# Substitutions in a minibinder for a bacterial tyrosine phosphatase

The target is a protein-tyrosine-phosphatase from a Rhodospirillaceae bacterium.

Target sequence: MTVGVLFVCTGNICRSPTAESVFRSLVHDAGLKKEISIESAGIHSYHVGEPPDTRAIQTALSRGYKMVGLSSRRVFERDFHLFDLIIAMDKSHLRHLKAMAPGDTYERVKLFLSFATGMQTSEVPDPYYNNSESFEEVLNLIEKGSIALLKEIQSEYL

Starting minibinder: MTREELKKEAQEYLEYVRKIAEEGEFTESDRRMGRYILEYEEKHGLASEEDLKEAKELLKLDF

Modelled complex:
Amino acid sequence: MTVGVLFVCTGNICRSPTAESVFRSLVHDAGLKKEISIESAGIHSYHVGEPPDTRAIQTALSRGYKMVGLSSRRVFERDFHLFDLIIAMDKSHLRHLKAMAPGDTYERVKLFLSFATGMQTSEVPDPYYNNSESFEEVLNLIEKGSIALLKEIQSEYL
Amino acid sequence: MTREELKKEAQEYLEYVRKIAEEGEFTESDRRMGRYILEYEEKHGLASEEDLKEAKELLKLDF
């Protein structure tokens, strides 16, 4: 029995594929590859079929995270049944996902940085319109959130 | 995705914006997401000028 984790942002080209890549690396390093399944998706389908943003790919690769083969897809209603945790990168994603969620699957939607204690921010900011420093800052937050999320899953889901 | 499917998504987003506007106030994160979405819809002709204007007004976006 596997725990399903879905990372969600708006277009699935910057934040959520980065989170997928980072979290996959942590899960594999922890020896939990067969216990935790990981995907990412976007609220909208505007970039469906596209690879992640090249700036996100380059920033992640500089720290050893590979995003090769990732392709943007939209969140579907059945994702709320297939995944145990649906992880919103910011509060706008949280609100939209909870509005989409059928029935009691609403409880599966969580804000990514809510798992981390002592954080000065609760949201992973959108780097799309910003410079390379913003992608580094986003990756820093994603690493911290991913570590906290893995601990939560090991404690409460496995 | 087909162009017709993208237009349907654009209409669904307008309906979402209308619903949230009735329930409360949009956050800065909501406005940033709205800017991203509506810029795309406008650039690609996925929504009418009237629908785009309505969505921008509800989200309090100037562009």
């Amino acid at each position: 029995m596997t725990v399903g984790v879905l990372f969600v942002c708006t277009g699935n080209i910057c934040r959520s594929p980065t989170a997928e890549s980072v979290f996959r690396s942590l899960v594999h390093d922890a020896g939990l590859k067969k216990e935790i399944s990981i995907e990412s998706a976007g609220i909208h389908s505007y970039h469906v079929g596209e690879p992640p943003d090249t700036r996100a790919i380059q920033t992640a690769l500089s720290r050893g995270y590979k995003m090769v083969g990732l392709s943007s897809r939209r969140v579907f209603e059945r994702d709320f049944h297939l995944f145990d945790l649906i992880i919103a990168m910011d509060k706008s994603h949280l609100r939209h996902l909870k509005a989409m969620a059928p029935g009691d699957t609403y409880e599966r939607v969580k804000l990514f940085l809510s798992f981390a204690t002592g954080m000065q921010t609760s949201e992973v900011p959108d780097p799309y319109y910003n410079n390379s420093e913003s992608f580094e800052e986003v990756l820093n937050l994603i690493e911290k959130g991913s570590i906290a999320l893995l601990k939560e899953i090991q404690s409460e889901y496995l | 995705m087909t162009r017709e499917e993208l237009k349907k998504e654009a209409q669904e987003y307008l309906e979402y914006v209308r619903k949230i506007a009735e329930e409360g106030e949009f956050t800065e994160s909501d406005r940033r997401m709205g800017r991203y979405i509506l810029e795309y819809e406008e650039k690609h002709g996925l929504a009418s000028e009237e629908d785009l204007k309505e969505a921008k007004e509800l989200l309090k976006l100037d562009f």

Every structure and outcome here was computed, and nothing was measured in a lab.

## 1. Tyr16 to Glu and Arg35 to Phe

In the binder's first helix, Tyr16 rested against the target's His96 and Ala99, while Arg35, in the second helix, had no regular partner. Predicted affinity fell, and the mutant could not be placed reliably on the target. Losing the aromatic ring is a plausible cause, though Phe35 may share the blame. The starting design remained the running best.

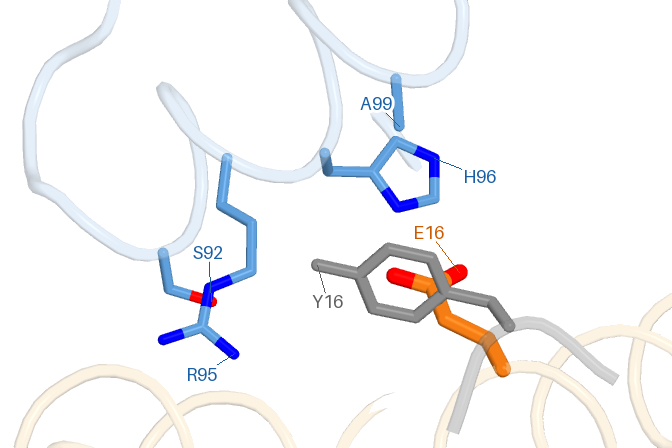
Tyr16 to Glu near the target's His96 and Ala99, with the old side chain gray, the new one orange and target residues blue. The close-ups each come from a single predicted structure, whose polar contacts are dashed; only those that persist from model to model count as bonds in the text.

## 2. Glu25 to Pro and Tyr36 to Glu

The backbone of loop residue Glu25 hydrogen-bonded to the target's Arg95. Tyr36, in the second helix, lay against the target's Thr10 and Tyr128 and hydrogen-bonded to His47. The pair was computed to be favorable and became the running best.

Pro25 kept the backbone bond, and the binder's Met33 gained contact with the target's Ile43. Glu36 held on to Thr10 but sat near the like-charged Asp126. Proline may have stiffened the loop, but the contacts do not explain the gain.

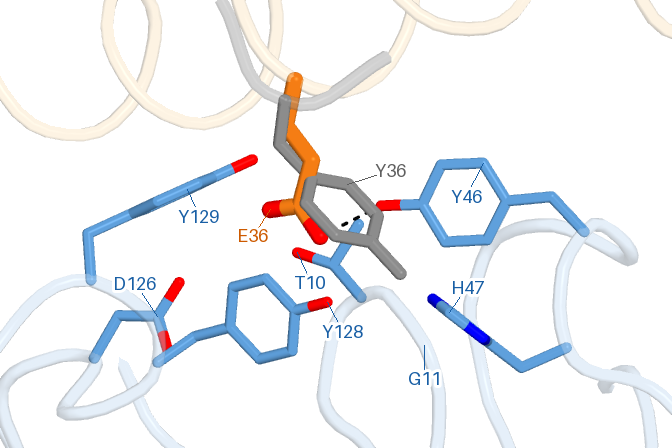
Tyr36 to Glu among the target's Thr10, His47, Asp126 and Tyr128.

## 3. Glu9 to Arg

From the first helix, Glu9 formed a salt bridge with the target's Arg74, hydrogen-bonded to the backbone and side chain of Ser45, and touched His44. With arginine there, predicted affinity fell steeply and no dependable binding mode emerged. A positive side chain would probably repel Arg74, and it could not accept hydrogen bonds as the carboxylate had.

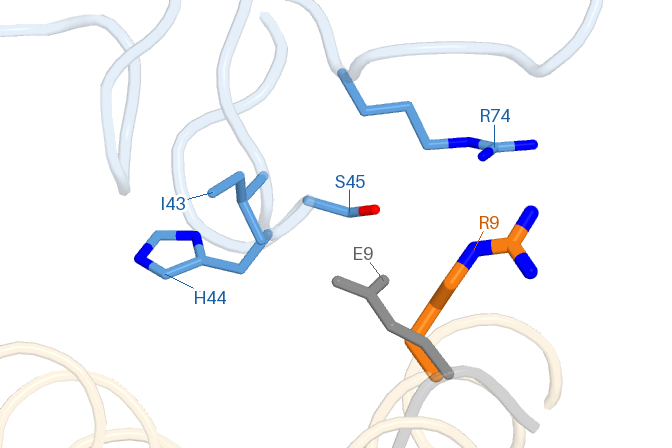
Glu9 to Arg beside the target's His44, Ser45 and Arg74.

## 4. Phe26 to Tyr and Tyr40 to Thr

Phe26, in the loop, only grazed the target's Arg95, whereas Tyr40, in the second helix, leaned on the target's Tyr46. These substitutions were predicted to be severely damaging, leaving the binder's placement uncertain. Threonine is short and less suited to helices, so it may have failed to replace the ring, though Tyr26 could also have contributed.

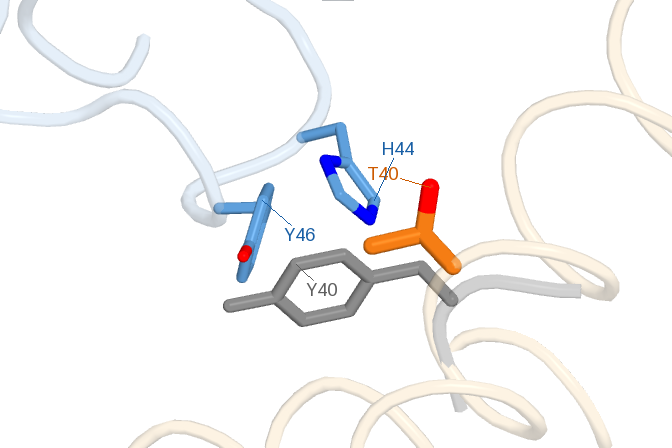
Tyr40 to Thr next to the target's His44 and Tyr46.

## 5. Thr27 to Ile and Asp30 to Glu

Loop residue Thr27 had no lasting contact with the target. Asp30, early in the second helix, touched the target's Ser92 and Arg95 and formed a salt bridge with the latter. Predicted affinity rose sharply, and both substitutions were carried forward.

Ile27 now lay against the target's Lys91, and Glu30 preserved the salt bridge and the Ser92 contact. Isoleucine can cover the hydrocarbon stem of a lysine, and glutamate offers longer reach and suits helices better than aspartate. Either could have helped.

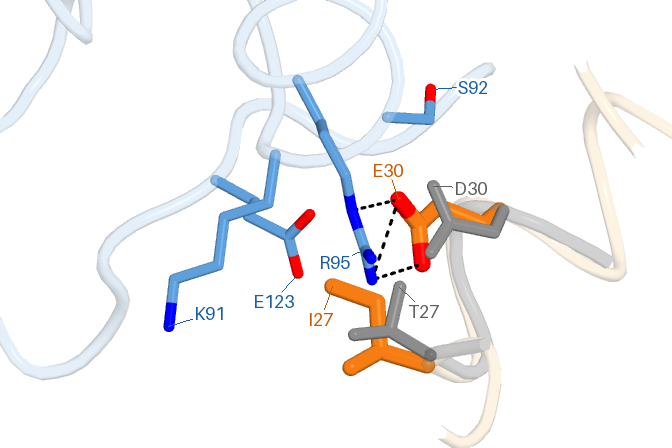
Thr27 to Ile and Asp30 to Glu with the target's Lys91, Ser92 and Arg95.

## 6. Ile20 to Trp

Ile20, in the first helix, nestled against the target's Arg95. Tryptophan was predicted to destabilize the complex greatly, and the mutant found no convincing position. The indole was probably too bulky for the space beside the arginine.

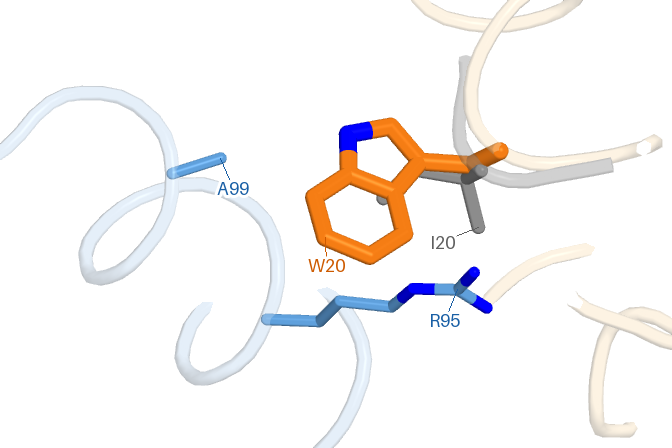
Ile20 to Trp near the target's Arg95 and Ala99.

## 7. Tyr16 to Arg and Phe26 to Trp

Tyr16 covered the target's His96 and Ala99 and by now also hydrogen-bonded to the His96 backbone. Phe26 still just brushed Arg95. The combination was computed to be highly unfavorable, with no trustworthy docking arrangement. As in the first mutant, a charged residue had replaced Tyr16, which hints that this patch prefers a ring. In both cases, however, a second substitution clouded the reading.

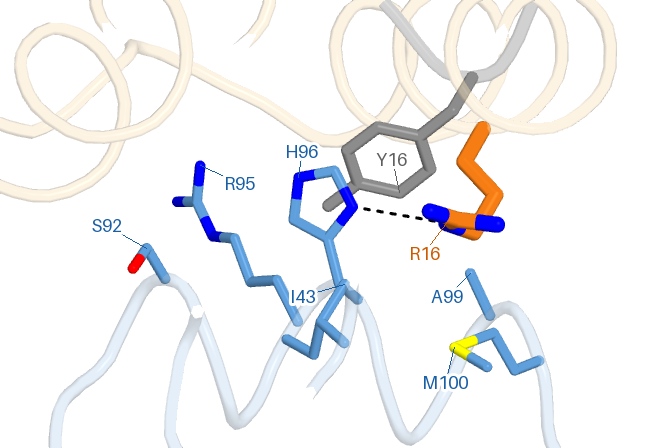
Tyr16 to Arg facing the target's Arg95, His96 and Ala99.

## 8. Met33 to Thr

Met33 reached from the second helix to the target's Thr10 and Ser92. Threonine lowered predicted affinity. It formed a hydrogen bond with Ser92, and the binder's Tyr13 picked up contact with the target's His96, but the packing against Thr10 was gone. A long, flexible nonpolar side chain apparently served this spot better than a short polar one.

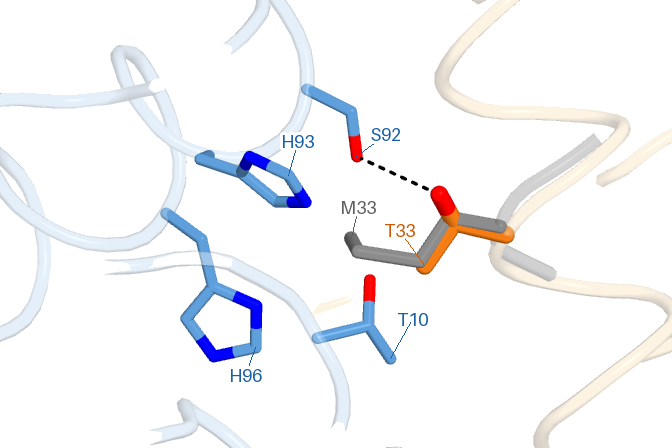
Met33 to Thr amid the target's Thr10, Ser92, His93 and His96.

## 9. Glu9 to Gln

Glu9 still touched the target's His44, hydrogen-bonded to Ser45 and paired with Arg74. Swapping its acid for an amide was predicted to be very damaging. Gln9 kept the packing and the Ser45 bonds, and even hydrogen-bonded to Arg74, but it could not form a salt bridge. Since the shape hardly changed, the missing negative charge was the likely cause.

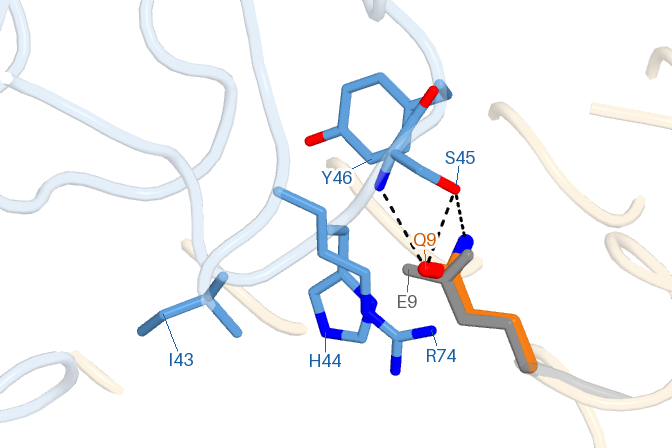
Glu9 to Gln alongside the target's His44, Ser45 and Arg74.

## 10. Arg3 to Lys

Arg3, at the start of the first helix, made no consistent contact with the target. Lysine was predicted to be advantageous, and this mutant became the running best. Lys3 had no steady partner either, so the contacts offer no explanation.

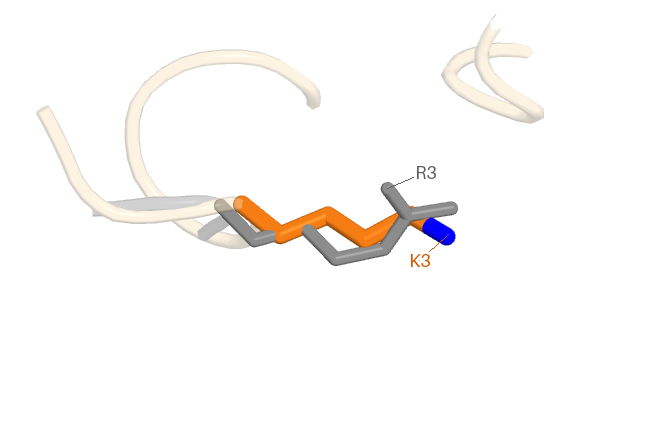
Arg3 to Lys, with no target residue close enough to be drawn.

## 11. Glu9 to Leu

In the new running best, Glu9 retained its ties to the target's His44, Ser45 and Arg74. Leucine caused a large drop in predicted affinity, and the complex could not be modelled with confidence. A hydrocarbon side chain offers neither charge nor hydrogen bonds, which presumably left Arg74 and Ser45 without their partner.

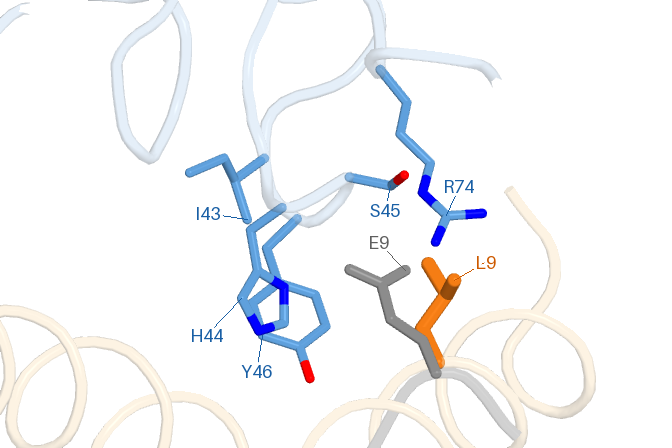
Glu9 to Leu by the target's His44, Ser45 and Arg74.

## 12. Ile27 to Thr and Glu30 to Asp

These substitutions restored the starting residues at both sites. Ile27 had been resting on the target's Lys91, while Glu30 touched Ser92 and paired with Arg95. The reversal was computed to be unfavorable.

Asp30 still made the salt bridge, but Thr27 lost Lys91 and only skimmed Arg95. This agreed with the fifth mutant and suggested a role for the nonpolar contact, although the two positions again changed together.

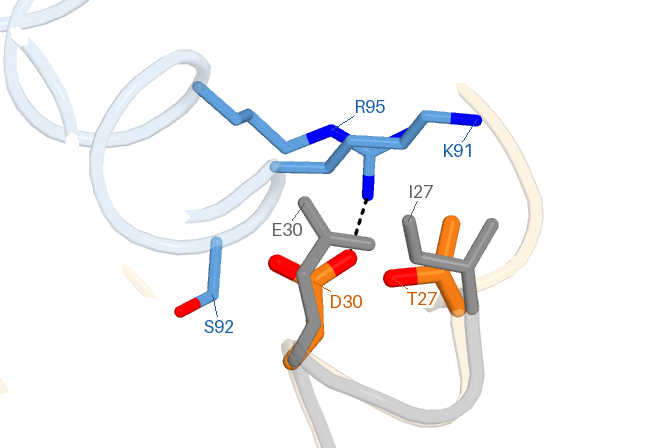
Ile27 to Thr and Glu30 to Asp near the target's Lys91, Ser92 and Arg95.

## 13. Glu9 to Gln and Tyr40 to Phe

Glu9 linked the target's His44, Ser45 and Arg74, and Tyr40 sat against the target's Tyr46. Together, the substitutions were predicted to destabilize the complex strongly. Phe40 kept the ring contact, while Gln9 held His44 and Ser45 but lost Arg74. Gln9 alone had already produced a large predicted loss, so this mutant said little about the Tyr40 hydroxyl.

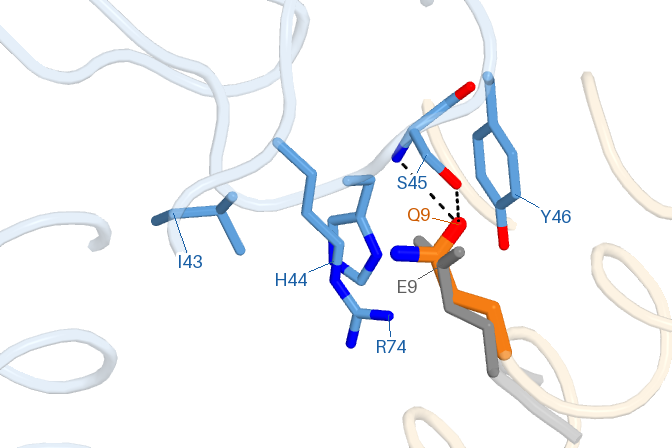
Glu9 to Gln with the target's His44, Ser45, Tyr46 and Arg74.

## 14. Glu12 to Tyr and Glu36 to Ala

Glu12, in the first helix, shared the target's Arg74 with Glu9 through its own salt bridge. Glu36 lay close to the target's acidic Asp126. Predicted affinity fell a long way.

Neither new residue engaged the target steadily, and Glu9 also lost its hold on Arg74. Any relief from removing the charge near Asp126 was probably outweighed by the lost salt bridges, though a cost from Ala36 could not be excluded.

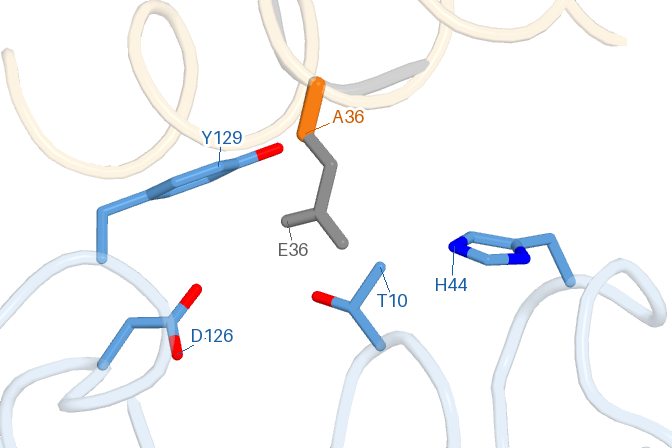
Glu36 to Ala near the target's Thr10, His44, Asp126 and Tyr129.

## 15. Glu41 to Arg

Glu41, in the second helix, hydrogen-bonded to the target's Tyr46. Arginine was computed to be strongly unfavorable and left the binding geometry unresolved. Its greater length, its positive charge or both may have been a poor match for this edge of the interface.

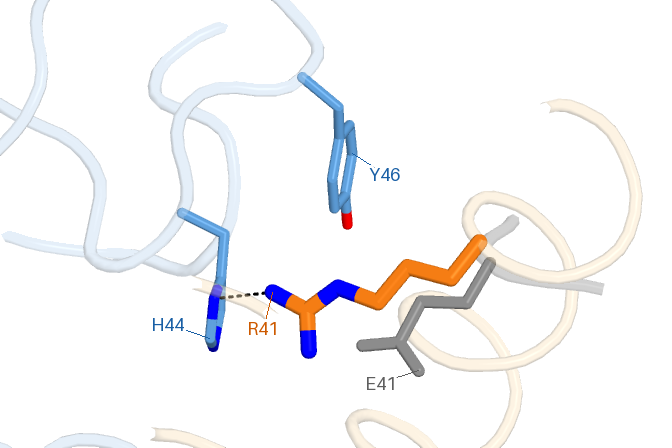
Glu41 to Arg beside the target's His44 and Tyr46.

## 16. Glu9 to Asp and Glu30 to Trp

Both glutamates formed salt bridges with the target: Glu9 with Arg74, alongside its Ser45 bonds, and Glu30 with Arg95, alongside its Ser92 contact. The mutant was predicted to be badly damaged, and no credible complex was obtained. Aspartate kept the charge but may have been too short, while tryptophan removed a charge and added bulk. Either might account for the loss.

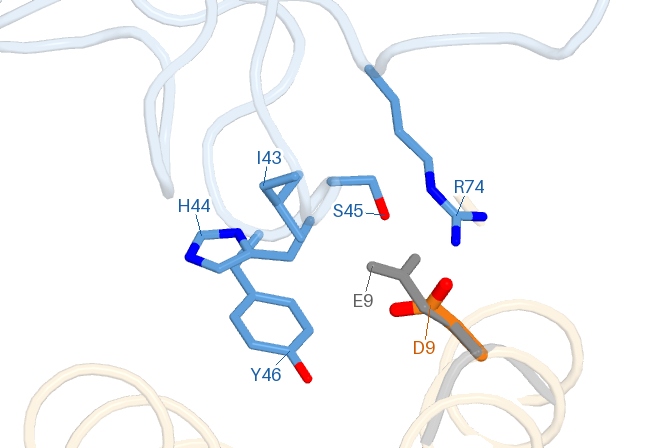
Glu9 to Asp near the target's Ser45 and Arg74, with the mutant overlaid on the earlier design's pose.

## 17. Glu41 to Gln

Glu41 still accepted a hydrogen bond from the target's Tyr46. Glutamine was predicted to stabilize the complex and was kept. Gln41 made only glancing contact with Tyr46, while Glu36 gained a hydrogen bond to the target's His44 and Glu9 stopped touching that histidine. The bond to Tyr46 thus seemed dispensable. A neutral side chain of similar size may have let the binder settle differently, where the longer, charged arginine did not fit.

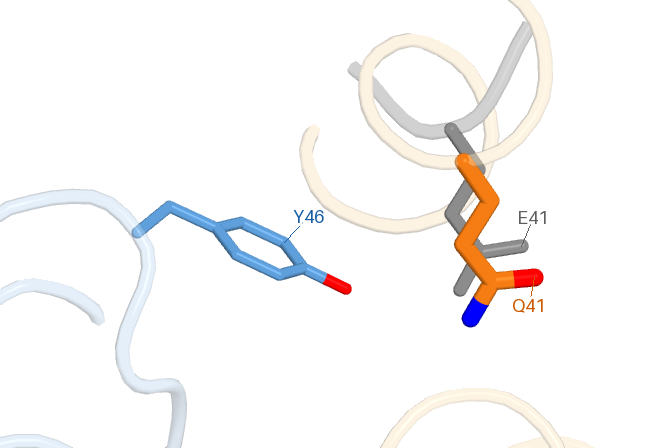
Glu41 to Gln next to the target's Tyr46.

## The best design

The last mutant was the best overall, with a confidently modelled interface and far higher predicted affinity than the start. It carried Arg3 to Lys, Glu25 to Pro, Thr27 to Ile, Asp30 to Glu, Tyr36 to Glu and Glu41 to Gln.

Final sequence: MTKEELKKEAQEYLEYVRKIAEEGPFIESERRMGREILEYQEKHGLASEEDLKEAKELLKLDF

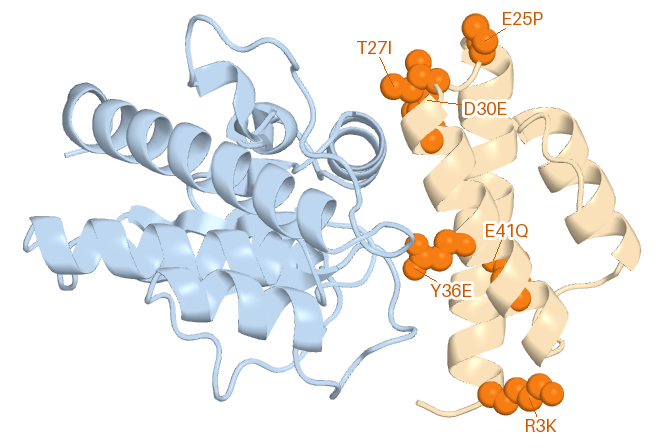
The final complex, with the target pale blue, the binder pale orange and side chains that differ from the start as orange spheres.

## What this target wants from a binder

The predictions favor acidic partners for the target's Arg74 and Arg95. The clearest case is the binder's Glu9, which pairs with Arg74 and hydrogen-bonds to Ser45; even glutamine was a poor replacement. Glu12 appears to support it, while Glu30 pairs with Arg95 and did best together with Ile27 against the target's Lys91.

They also favor well-sized nonpolar packing: the binder's Ile20 against Arg95, and Met33 among Thr10, Ile43, Ser92 and His96. The rings of Tyr16, on the target's His96 and Ala99, and Tyr40, on its Tyr46, look worth keeping, although neither was changed alone. At binder position 41, neutral glutamine is preferred.

The computed results argue against removing the charge at binder position 9, crowding position 20 with tryptophan, shortening Met33 to threonine, or placing arginine at position 41.